How does an antibody grip a helical surface where charged and nonpolar side chains sit side by side? Our target, an IclR family transcriptional regulator from Streptomyces, presents lysine and arginine beside a small patch of alanine and valine, with glutamates nearby. Covering those charges strips away water, a cost that new interactions have to repay.

Here is the target: MGADHSQKDSTPTLIGSVQRALRLVEAMHAEGEATAKRLSRVTGIPLPTVYHLLRTLSHEGYVRREHGAFRLAEDLPLAS

And here is the starting antibody Fv: VH: QITLKESGPTLVKPTQTLTLTCTVSGFSLKSKEVHWIRQPPGKALEWLGVIAMFDRTEYNAAFMSRLTITKDNSKNQVVLTMNNMDPVDTATYYCARAMVGGDALAYWGQGTLVTVSS VL: DIQMTQSPSSLSASVGDRVTITCKASQDIDNDLAWYQQKPGKAPKLLIYDASNRHTGVPDRFSGSGYGTDFTFTISSLQPEDIATYFCQQDLELPFTFGQGTKLEIK

The two are predicted to dock like this:
């Protein structure tokens, strides 16, 4: 029992929802703006998951919805 | 100004491999996907496949066993490779790009007719 | 795959006529439907996206409507330069699929 714990994989544990959120951010940056359907197509993330992630990103101030499309907010707290 | 232009051979023999190049201008292949569509003479358009961000590809199942789409972002080129050509593959081949923010195909190349015959 | 069926396959009309073309999807595609014009030897030209929105530079005489499975494309007053083949395309899912087209002629 203890030996199994001591043999743990050296590969870091990655959180899939964080990876997918970052992929959406990168896609919106590259395209300028896009619909949720298009973001789903270009990233491969299922559309329901795209909406959930966009809602979270919008709530946190990273994403805005304009004219039926989504884009990165212009006043991100991230310095270039 | 956004443009796309197909180039490659106009005549191939049965069983040969077709290679077509779409050269794009006015946008980055890092940021926009490019579709390949063909039109047999007098027939409906057929969607072949797409190459998107992160080199993601999707292919029409009817062609996926012999179809490969690649790109070189630095050369502004998207390459279609189709193995084992047959006379039924005679068609005009187009590359196209969607409109901003949606999937409707707003930008098309002029197309290139590829004839497959002995 | 979603099948797109157009009607009619061809039609003849006079300058000034109202022309109507229909497109039926084999399953619900919401409003993810585009209309294209294609003249002989030319690439398709996008006219209508999302079933009812005119693309930039498209004249007001072209319009579209519909939702779900049944869609209509209308030219309100046919002009001589409108001789072309018109076809619909669903863009809800891959593979994108196209109607077989409607060849429009001026009599």
């Amino acid at each position: 029992m203890g030996a199994d714990h001591s043999q743990k994989d050296s590969t870091p544990t990655l959180i899939g929802s964080v990876q997918r959120a970052l992929r959406l951010v990168e896609a919106m940056h590259a395209e300028g703006e896009a619909t949720a359907k298009r973001l789903s197509r270009v990233t491969g993330i299922p559309l329901p998951t795209v909406y959930h992630l966009l809602r979270t990103l919008s709530h946190e101030g990273y994403v805005r919805r304009e004219h039926g499309a989504f884009r990165l907010a212009e006043d991100l707290p991230l310095a270039s | 100004q956004i443009t796309l232009k197909e180039s490659g051979p106009t005549l191939v023999k049965p069983t040969q491999t077709l290679t077509l190049t779409c050269t794009v201008s006015g946008f980055s292949l890092k940021s926009k996907e490019v579709h390949w569509i063909r039109q047999p003479p007098g027939k409906a358009l057929e969607w072949l496949g797409v190459i998107a961000m992160f080199d993601r590809t999707e292919y029409n199942a009817a062609f996926m066993s012999r179809l490969t789409i690649t790109k070189d972002n630095s050369k502004n080129q998207v390459v279609l490779t189709m193995n084992n050509m047959d006379p039924v593959d005679t068609a005009t081949y187009y590359c196209a790009r969607a409109m901003v923010g949606g999937d409707a195909l707003a930008y098309w190349g002029q197309g290139t007719l590829v004839t497959v015959s002995s | 795959d979603i099948q797109m069926t157009q009607s009619p396959s061809s039609l003849s009309a006079s300058v000034g006529d109202r022309v109507t073309i229909t497109c039926k999807a084999s399953q619900d595609i919401d409003n993810d439907l585009a209309w294209y014009q294609q003249k002989p030897g030319k690439a398709p030209k996008l006219l209508i996206y999302d079933a009812s929105n005119r693309h930039t530079g498209v004249p007001d005489r072209f319009s579209g409507s519909g939702y779900g499975t049944d869609f209509t494309f209308t030219i309100s007053s046919l002009q001589p330069e409108d001789i072309a083949t018109y076809f619909c395309q669903q863009d809800l899912e891959l593979p994108f699929t196209f109607g077989q087209g409607t060849k429009l002629e001026i009599k």

Numbering is sequential along each chain, and antibody residues are marked VH or VL. Every structure we discuss, and every gain, loss or lack of change, is estimated by computation rather than measured. Each mutant is built on the best design so far, which we call the parent.

## Mutant 1: VH 101 and 103

We begin in CDR-H3, with G to H at VH position 101 and D to W at VH position 103. The glycine only grazes the target, while the aspartate forms salt bridges with target K37, R38 and R41.

This is a far poorer predicted binder, with no reliable pose. Losing a charge that serves three partners is a plausible cause, though the two replacements are not separated here.

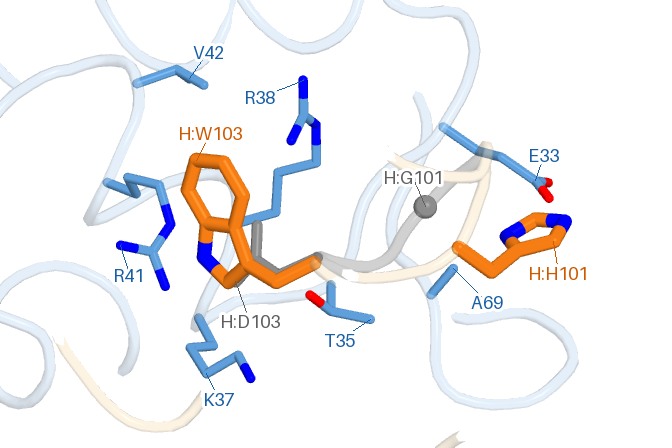
VH D103 to W and G101 to H, overlaid on the parent's pose near target K37, R38 and R41, with old side chains gray, new ones orange and target residues blue. Each close-up shows one of several predicted models, with close polar atoms joined by dashes; only those that persist from model to model count as bonds in the text.

## Mutant 2: VH 33 and 101

Next come E to Y at VH position 33, in CDR-H1, and G to V at VH position 101. The glutamate pairs with target R38, which the glycine brushes.

The modelled interface deteriorates sharply, and the antibody cannot be placed with confidence. The missing salt bridge, the added bulk or both may be responsible.

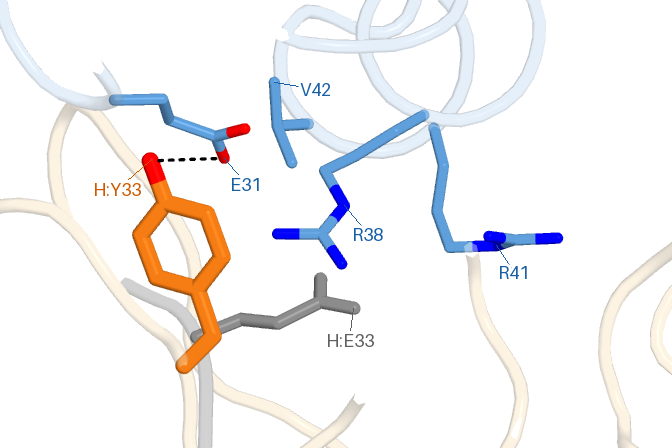
VH E33 to Y, with target E31, R38, R41 and V42.

## Mutant 3: VH 53 and VL 94

Now take M to W at VH position 53, in CDR-H2, and L to D at VL position 94, in CDR-L3. The methionine rests on target A27, A30 and V42, the leucine on target R41.

The pair is expected to reduce affinity. No trustworthy pose emerges, so we can only suspect that tryptophan is too large or that the leucine's packing is missed.

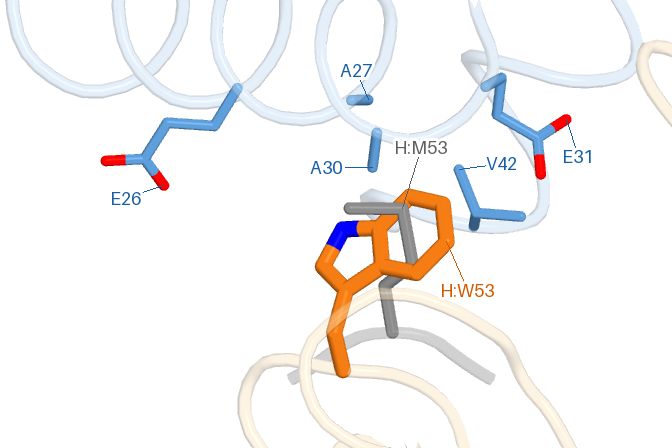
VH M53 to W, with target A27, A30 and V42.

## Mutant 4: VL 92

Here we have a single replacement in CDR-L3, L to D at VL position 92. The leucine hardly reaches target K37 and R41.

The modelled interface improves, and this becomes the parent. VL D92 makes a salt bridge with target K37 and backbone hydrogen bonds to K37 and R41. Target K37 gives up its links to VH D103 and VL D91, while VH R56 and G101 gain hydrogen bonds. An acid probably suits these positive neighbours better than a loosely placed leucine.

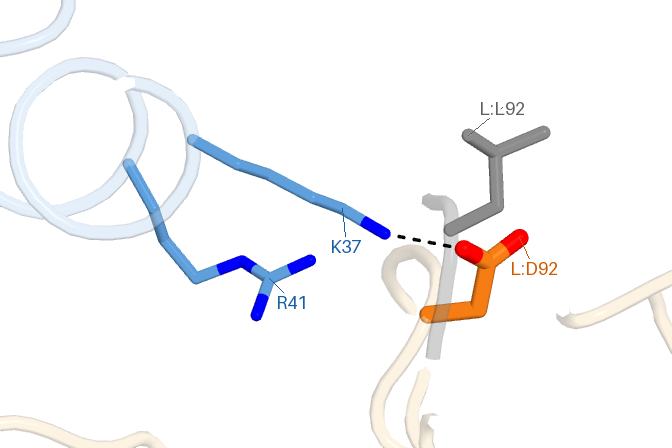
VL L92 to D, with target K37 and R41.

## Mutant 5: VH 33 and VL 94

Consider E to Y at VH position 33 with L to F at VL position 94. The glutamate bridges to target R38 but also lies near the like charge of target E31. The leucine now only skims target R41.

Predicted binding is far poorer, and the pose is uncertain. Any relief of repulsion seems to be outweighed, perhaps by the loss of the salt bridge.

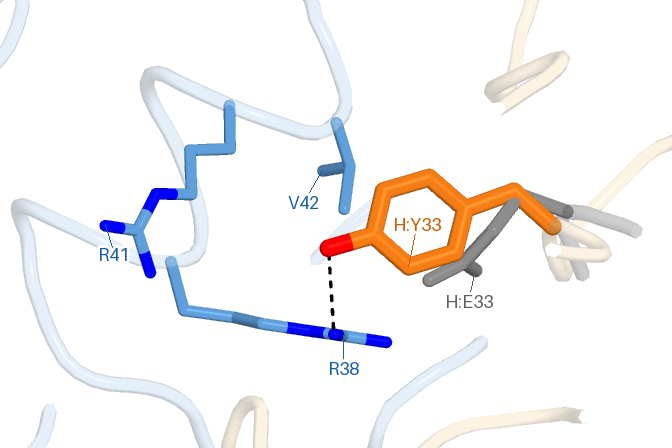
VH E33 to Y, with target R38, R41 and V42.

## Mutant 6: VH 31 and 98

This mutant carries S to R at VH position 31, in CDR-H1, and A to S at VH position 98, in CDR-H3. The old serine sits against target A30, and the alanine scarcely meets target R38.

It is a better predicted binder, and both replacements go forward. VH R31 still covers target A30, VH S98 hydrogen bonds to target R38, and VH K32 gains a bond to the backbone of target A30. These polar contacts may explain the gain, but neither replacement can claim it alone.

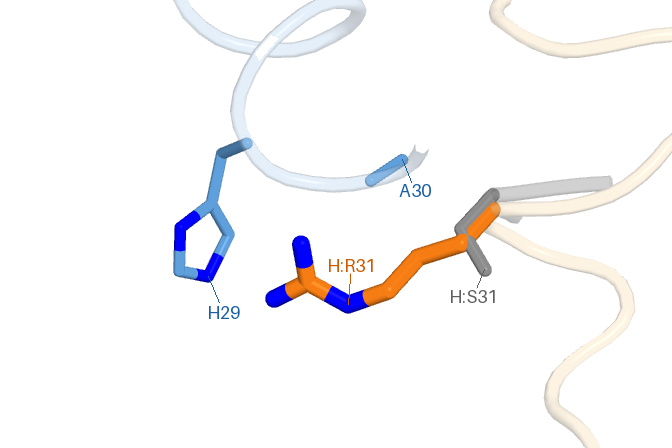
VH S31 to R, with target H29 and A30.

## Mutant 7: VH 31 and 103

What about R back to S at VH position 31, with D to E at VH position 103? The arginine touches target A30, and the aspartate pairs with target R38 and R41.

Predicted affinity is essentially unchanged, so the parent stays. Serine keeps the contact and glutamate keeps both salt bridges, while some surrounding contacts are traded. Unless the effects cancel, VH 103 accepts either acid and VH 31 does not need arginine.

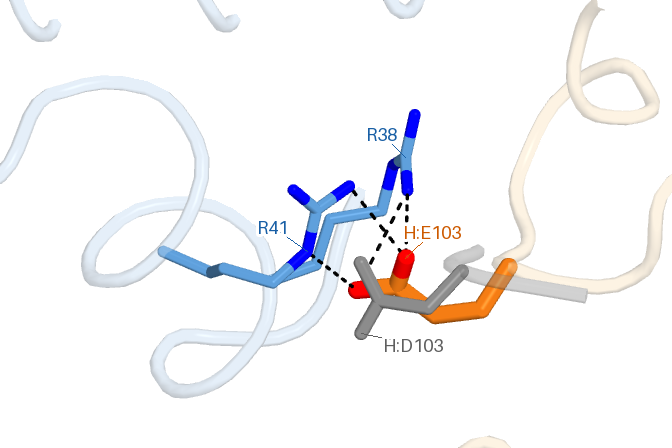
VH D103 to E, with target R38 and R41.

## Mutant 8: VH 52 and 100

We turn to A to F at VH position 52, in CDR-H2, and V to T at VH position 100, in CDR-H3. The old residues make only glancing contact, with target V42 and E31 respectively.

The modelled interface improves greatly, giving us a new parent. VH F52 lies against target R41 and V42, VH T100 remains peripheral, and VH S98 loses its hydrogen bond. The ring plausibly fills space that alanine leaves empty, although a contribution from threonine cannot be excluded.

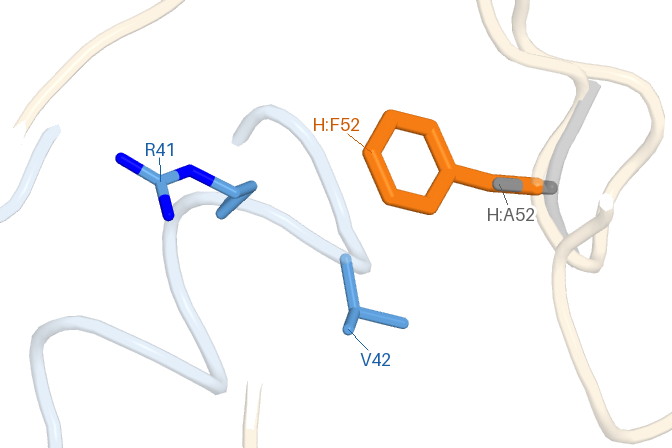
VH A52 to F, with target R41 and V42.

## Mutant 9: VH 101

Now G to H at VH position 101 appears alone. In this parent, the glycine's backbone hydrogen bonds to target E31.

Predicted binding holds about level, and we keep the glycine. Histidine bonds to the backbone of target E31, but VH G102 loses its bond to target R38. This tolerance points toward the tryptophan as the trouble in mutant 1, though the parents differ.

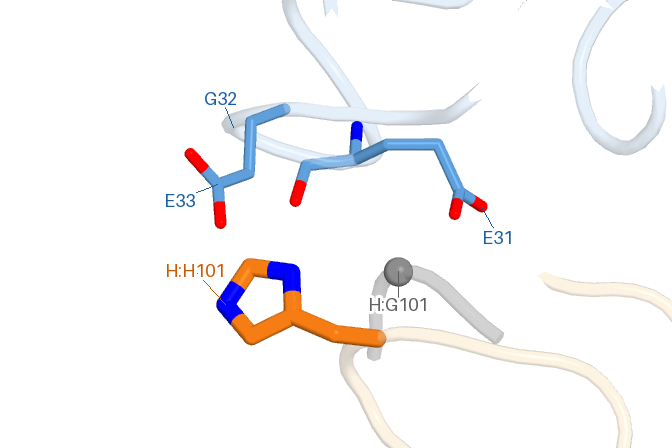
VH G101 to H, with target E31, G32 and E33.

## Mutant 10: VH 32 and 101

Here the replacements are K to I at VH position 32, in CDR-H1, and G to Y at VH position 101. Both old residues engage target E31, lysine through a salt bridge and glycine through its backbone.

The result is a poorer predicted binder. Isoleucine merely brushes target R38, tyrosine leans on target E33, and VH G102 again loses its bond. The new packing apparently fails to repay the lost polar contacts.

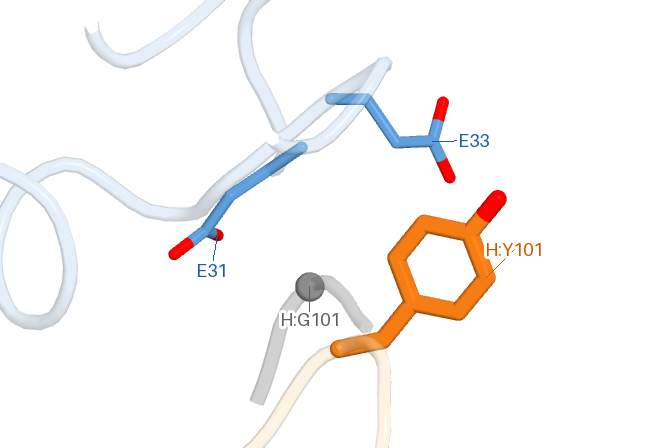
VH G101 to Y, with target E31 and E33.

## Mutant 11: VH 33 and 103

Let us combine E to Y at VH position 33 with D to E at VH position 103. Both original acids pair with target R38, and the aspartate also with target R41.

This is expected to reduce affinity substantially. VH E103 preserves its salt bridges, whereas VH Y33 settles on target V42, and target E31 loses its bonds to VH K32 and G101. Since VH E103 is tolerated in mutant 7, tyrosine is the likelier cause.

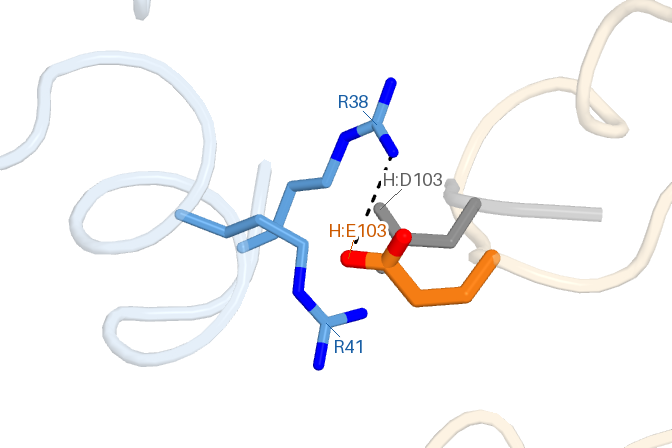
VH D103 to E, with target R38 and R41.

## Mutant 12: VH 33 and VL 93

Next are E to F at VH position 33 and E to D at VL position 93, in CDR-L3. The VH glutamate bridges to target R38, while the VL glutamate just reaches target R41.

The modelled interface deteriorates. VL D93 stays marginal, VH F33 contacts target V42, and the salt bridges from VH 32 and 33 both disappear. New contacts from VH F54 and S98 seem too little to replace that charge pairing.

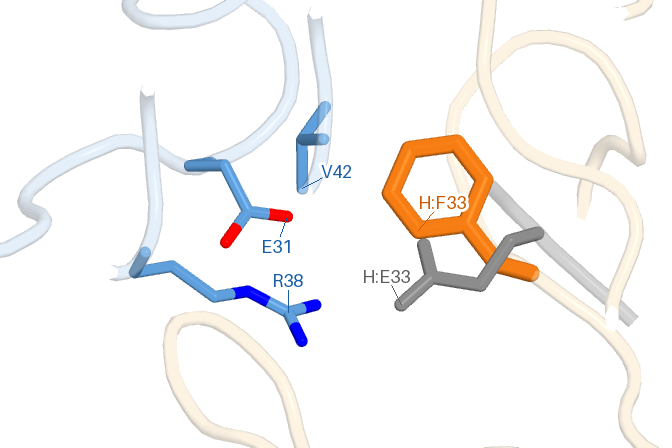
VH E33 to F, with target E31, R38 and V42.

## Mutant 13: VH 52 and 53

In CDR-H2 we have F to Y at VH position 52 and M to I at VH position 53. The phenylalanine covers target R41 and V42, and the methionine spans target E26, A27, A30 and V42.

This mutant is a poorer predicted binder. Tyrosine retains the ring's contacts, but isoleucine reaches only target A27 and V42, and VH R56 loses a hydrogen bond. A shorter, branched chain may fit the helix less well, though the added hydroxyl could also cost something.

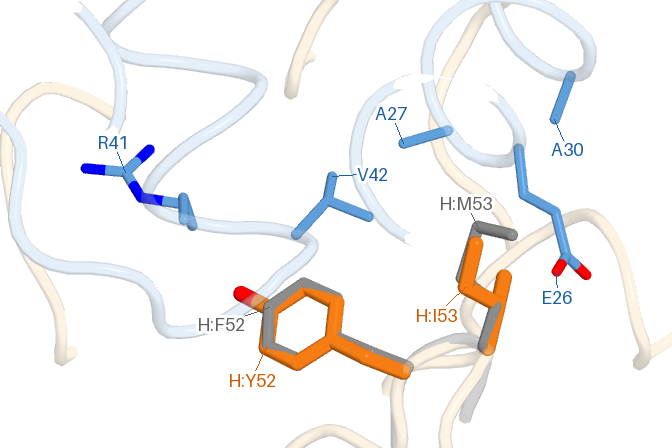
VH M53 to I and F52 to Y, with target E26, A27, A30, R41 and V42.

## Mutant 14: VH 52 and 102

Now F to A at VH position 52 accompanies G to N at VH position 102, in CDR-H3. The ring lies on target R41 and V42, and the glycine's backbone bonds to target R38.

Together they are expected to reduce affinity. Both new residues make only faint contact, and VH K32 loses its salt bridge, although VH S98 regains its hydrogen bond. That fits a useful role for the ring, but the glycine may matter too.

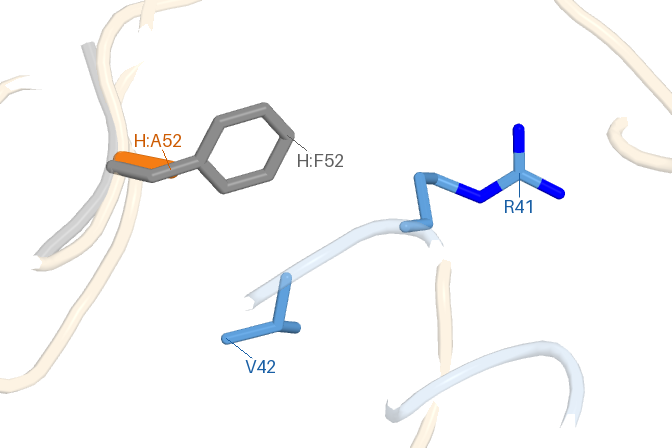
VH F52 to A, with target R41 and V42.

## Mutant 15: VH 53 and 54

Take M to H at VH position 53 and F to Q at VH position 54. The methionine covers the target's alanine and valine patch, and the phenylalanine rests against target R23 and E26.

The modelled interface deteriorates markedly. Histidine keeps only target A30, while glutamine touches target R23 and hydrogen bonds to E26. One polar bond is probably a poor exchange for so much nonpolar packing.

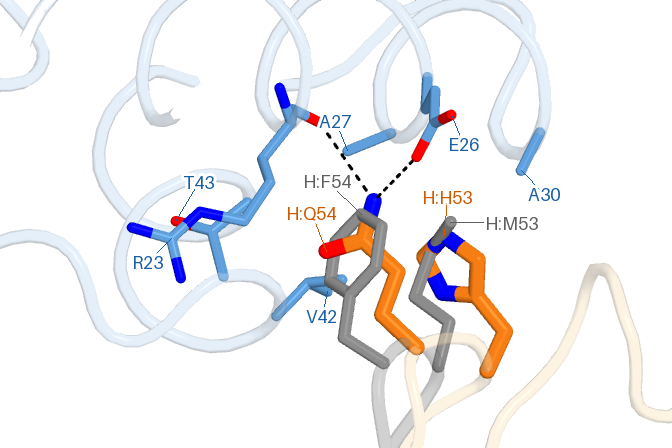
VH M53 to H and F54 to Q, with target R23, E26, A27, A30 and V42.

## Mutant 16: VH 32 and VL 94

Here K to Y at VH position 32 joins L to F at VL position 94. The lysine pairs with target E31, and the leucine lightly touches target R41.

We get a poorer predicted binder. VL F94 now presses against target R41 and VH F54 reaches target T43, but tyrosine only grazes target A30. The lost salt bridge likely outweighs the extra packing.

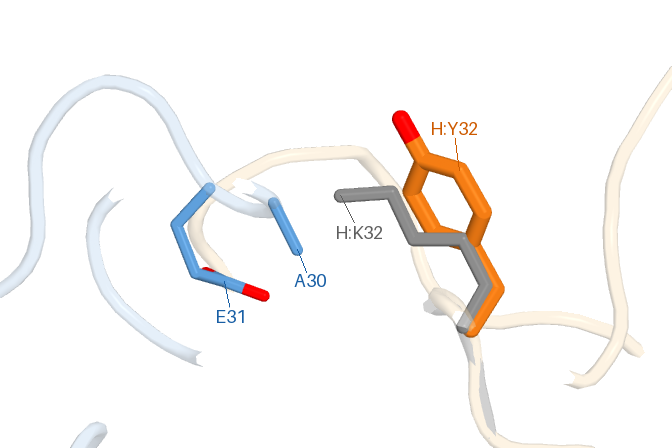
VH K32 to Y, with target A30 and E31.

## What this target wants

The best design in the series is mutant 8, a far better predicted binder than the start, with a confidently modelled interface. It carries VL D92 and VH R31, F52, S98 and T100.

Its sequence is: VH: QITLKESGPTLVKPTQTLTLTCTVSGFSLKRKEVHWIRQPPGKALEWLGVIFMFDRTEYNAAFMSRLTITKDNSKNQVVLTMNNMDPVDTATYYCARSMTGGDALAYWGQGTLVTVSS VL: DIQMTQSPSSLSASVGDRVTITCKASQDIDNDLAWYQQKPGKAPKLLIYDASNRHTGVPDRFSGSGYGTDFTFTISSLQPEDIATYFCQQDDELPFTFGQGTKLEIK

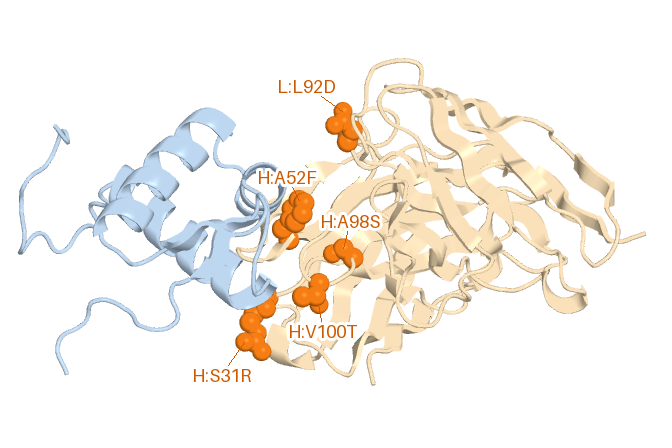
The whole final complex, with the target pale blue, the antibody pale orange and side chains that differ from the start as orange spheres.

The predictions favor acids facing the target's positive cluster: VH E33 at target R38, VH D103 at target R38 and R41, and VL D32 and D92 at target K37. Glutamate also appears acceptable at VH 103. Target E31 calls for the opposite charge, supplied by VH K32.

Beside those charges, they favor nonpolar packing from CDR-H2: phenylalanine at VH 52 against target R41 and V42, flexible methionine at VH 53 across the alanines, and phenylalanine at VH 54 against target R23 and E26. VH R56 bonds to the target's backbone, while the glycines at VH 101 and 102 bond through their own, with histidine tolerated at VH 101.

The cautions rest on paired replacements, so they are inferences. The predictions argue against trading the charges at VH 32, 33 or 103 for bulky neutral side chains, making VH 53 and 54 polar, or putting a branched or much larger residue at VH 53. They favor adding packing where there is room while keeping the target's charges paired.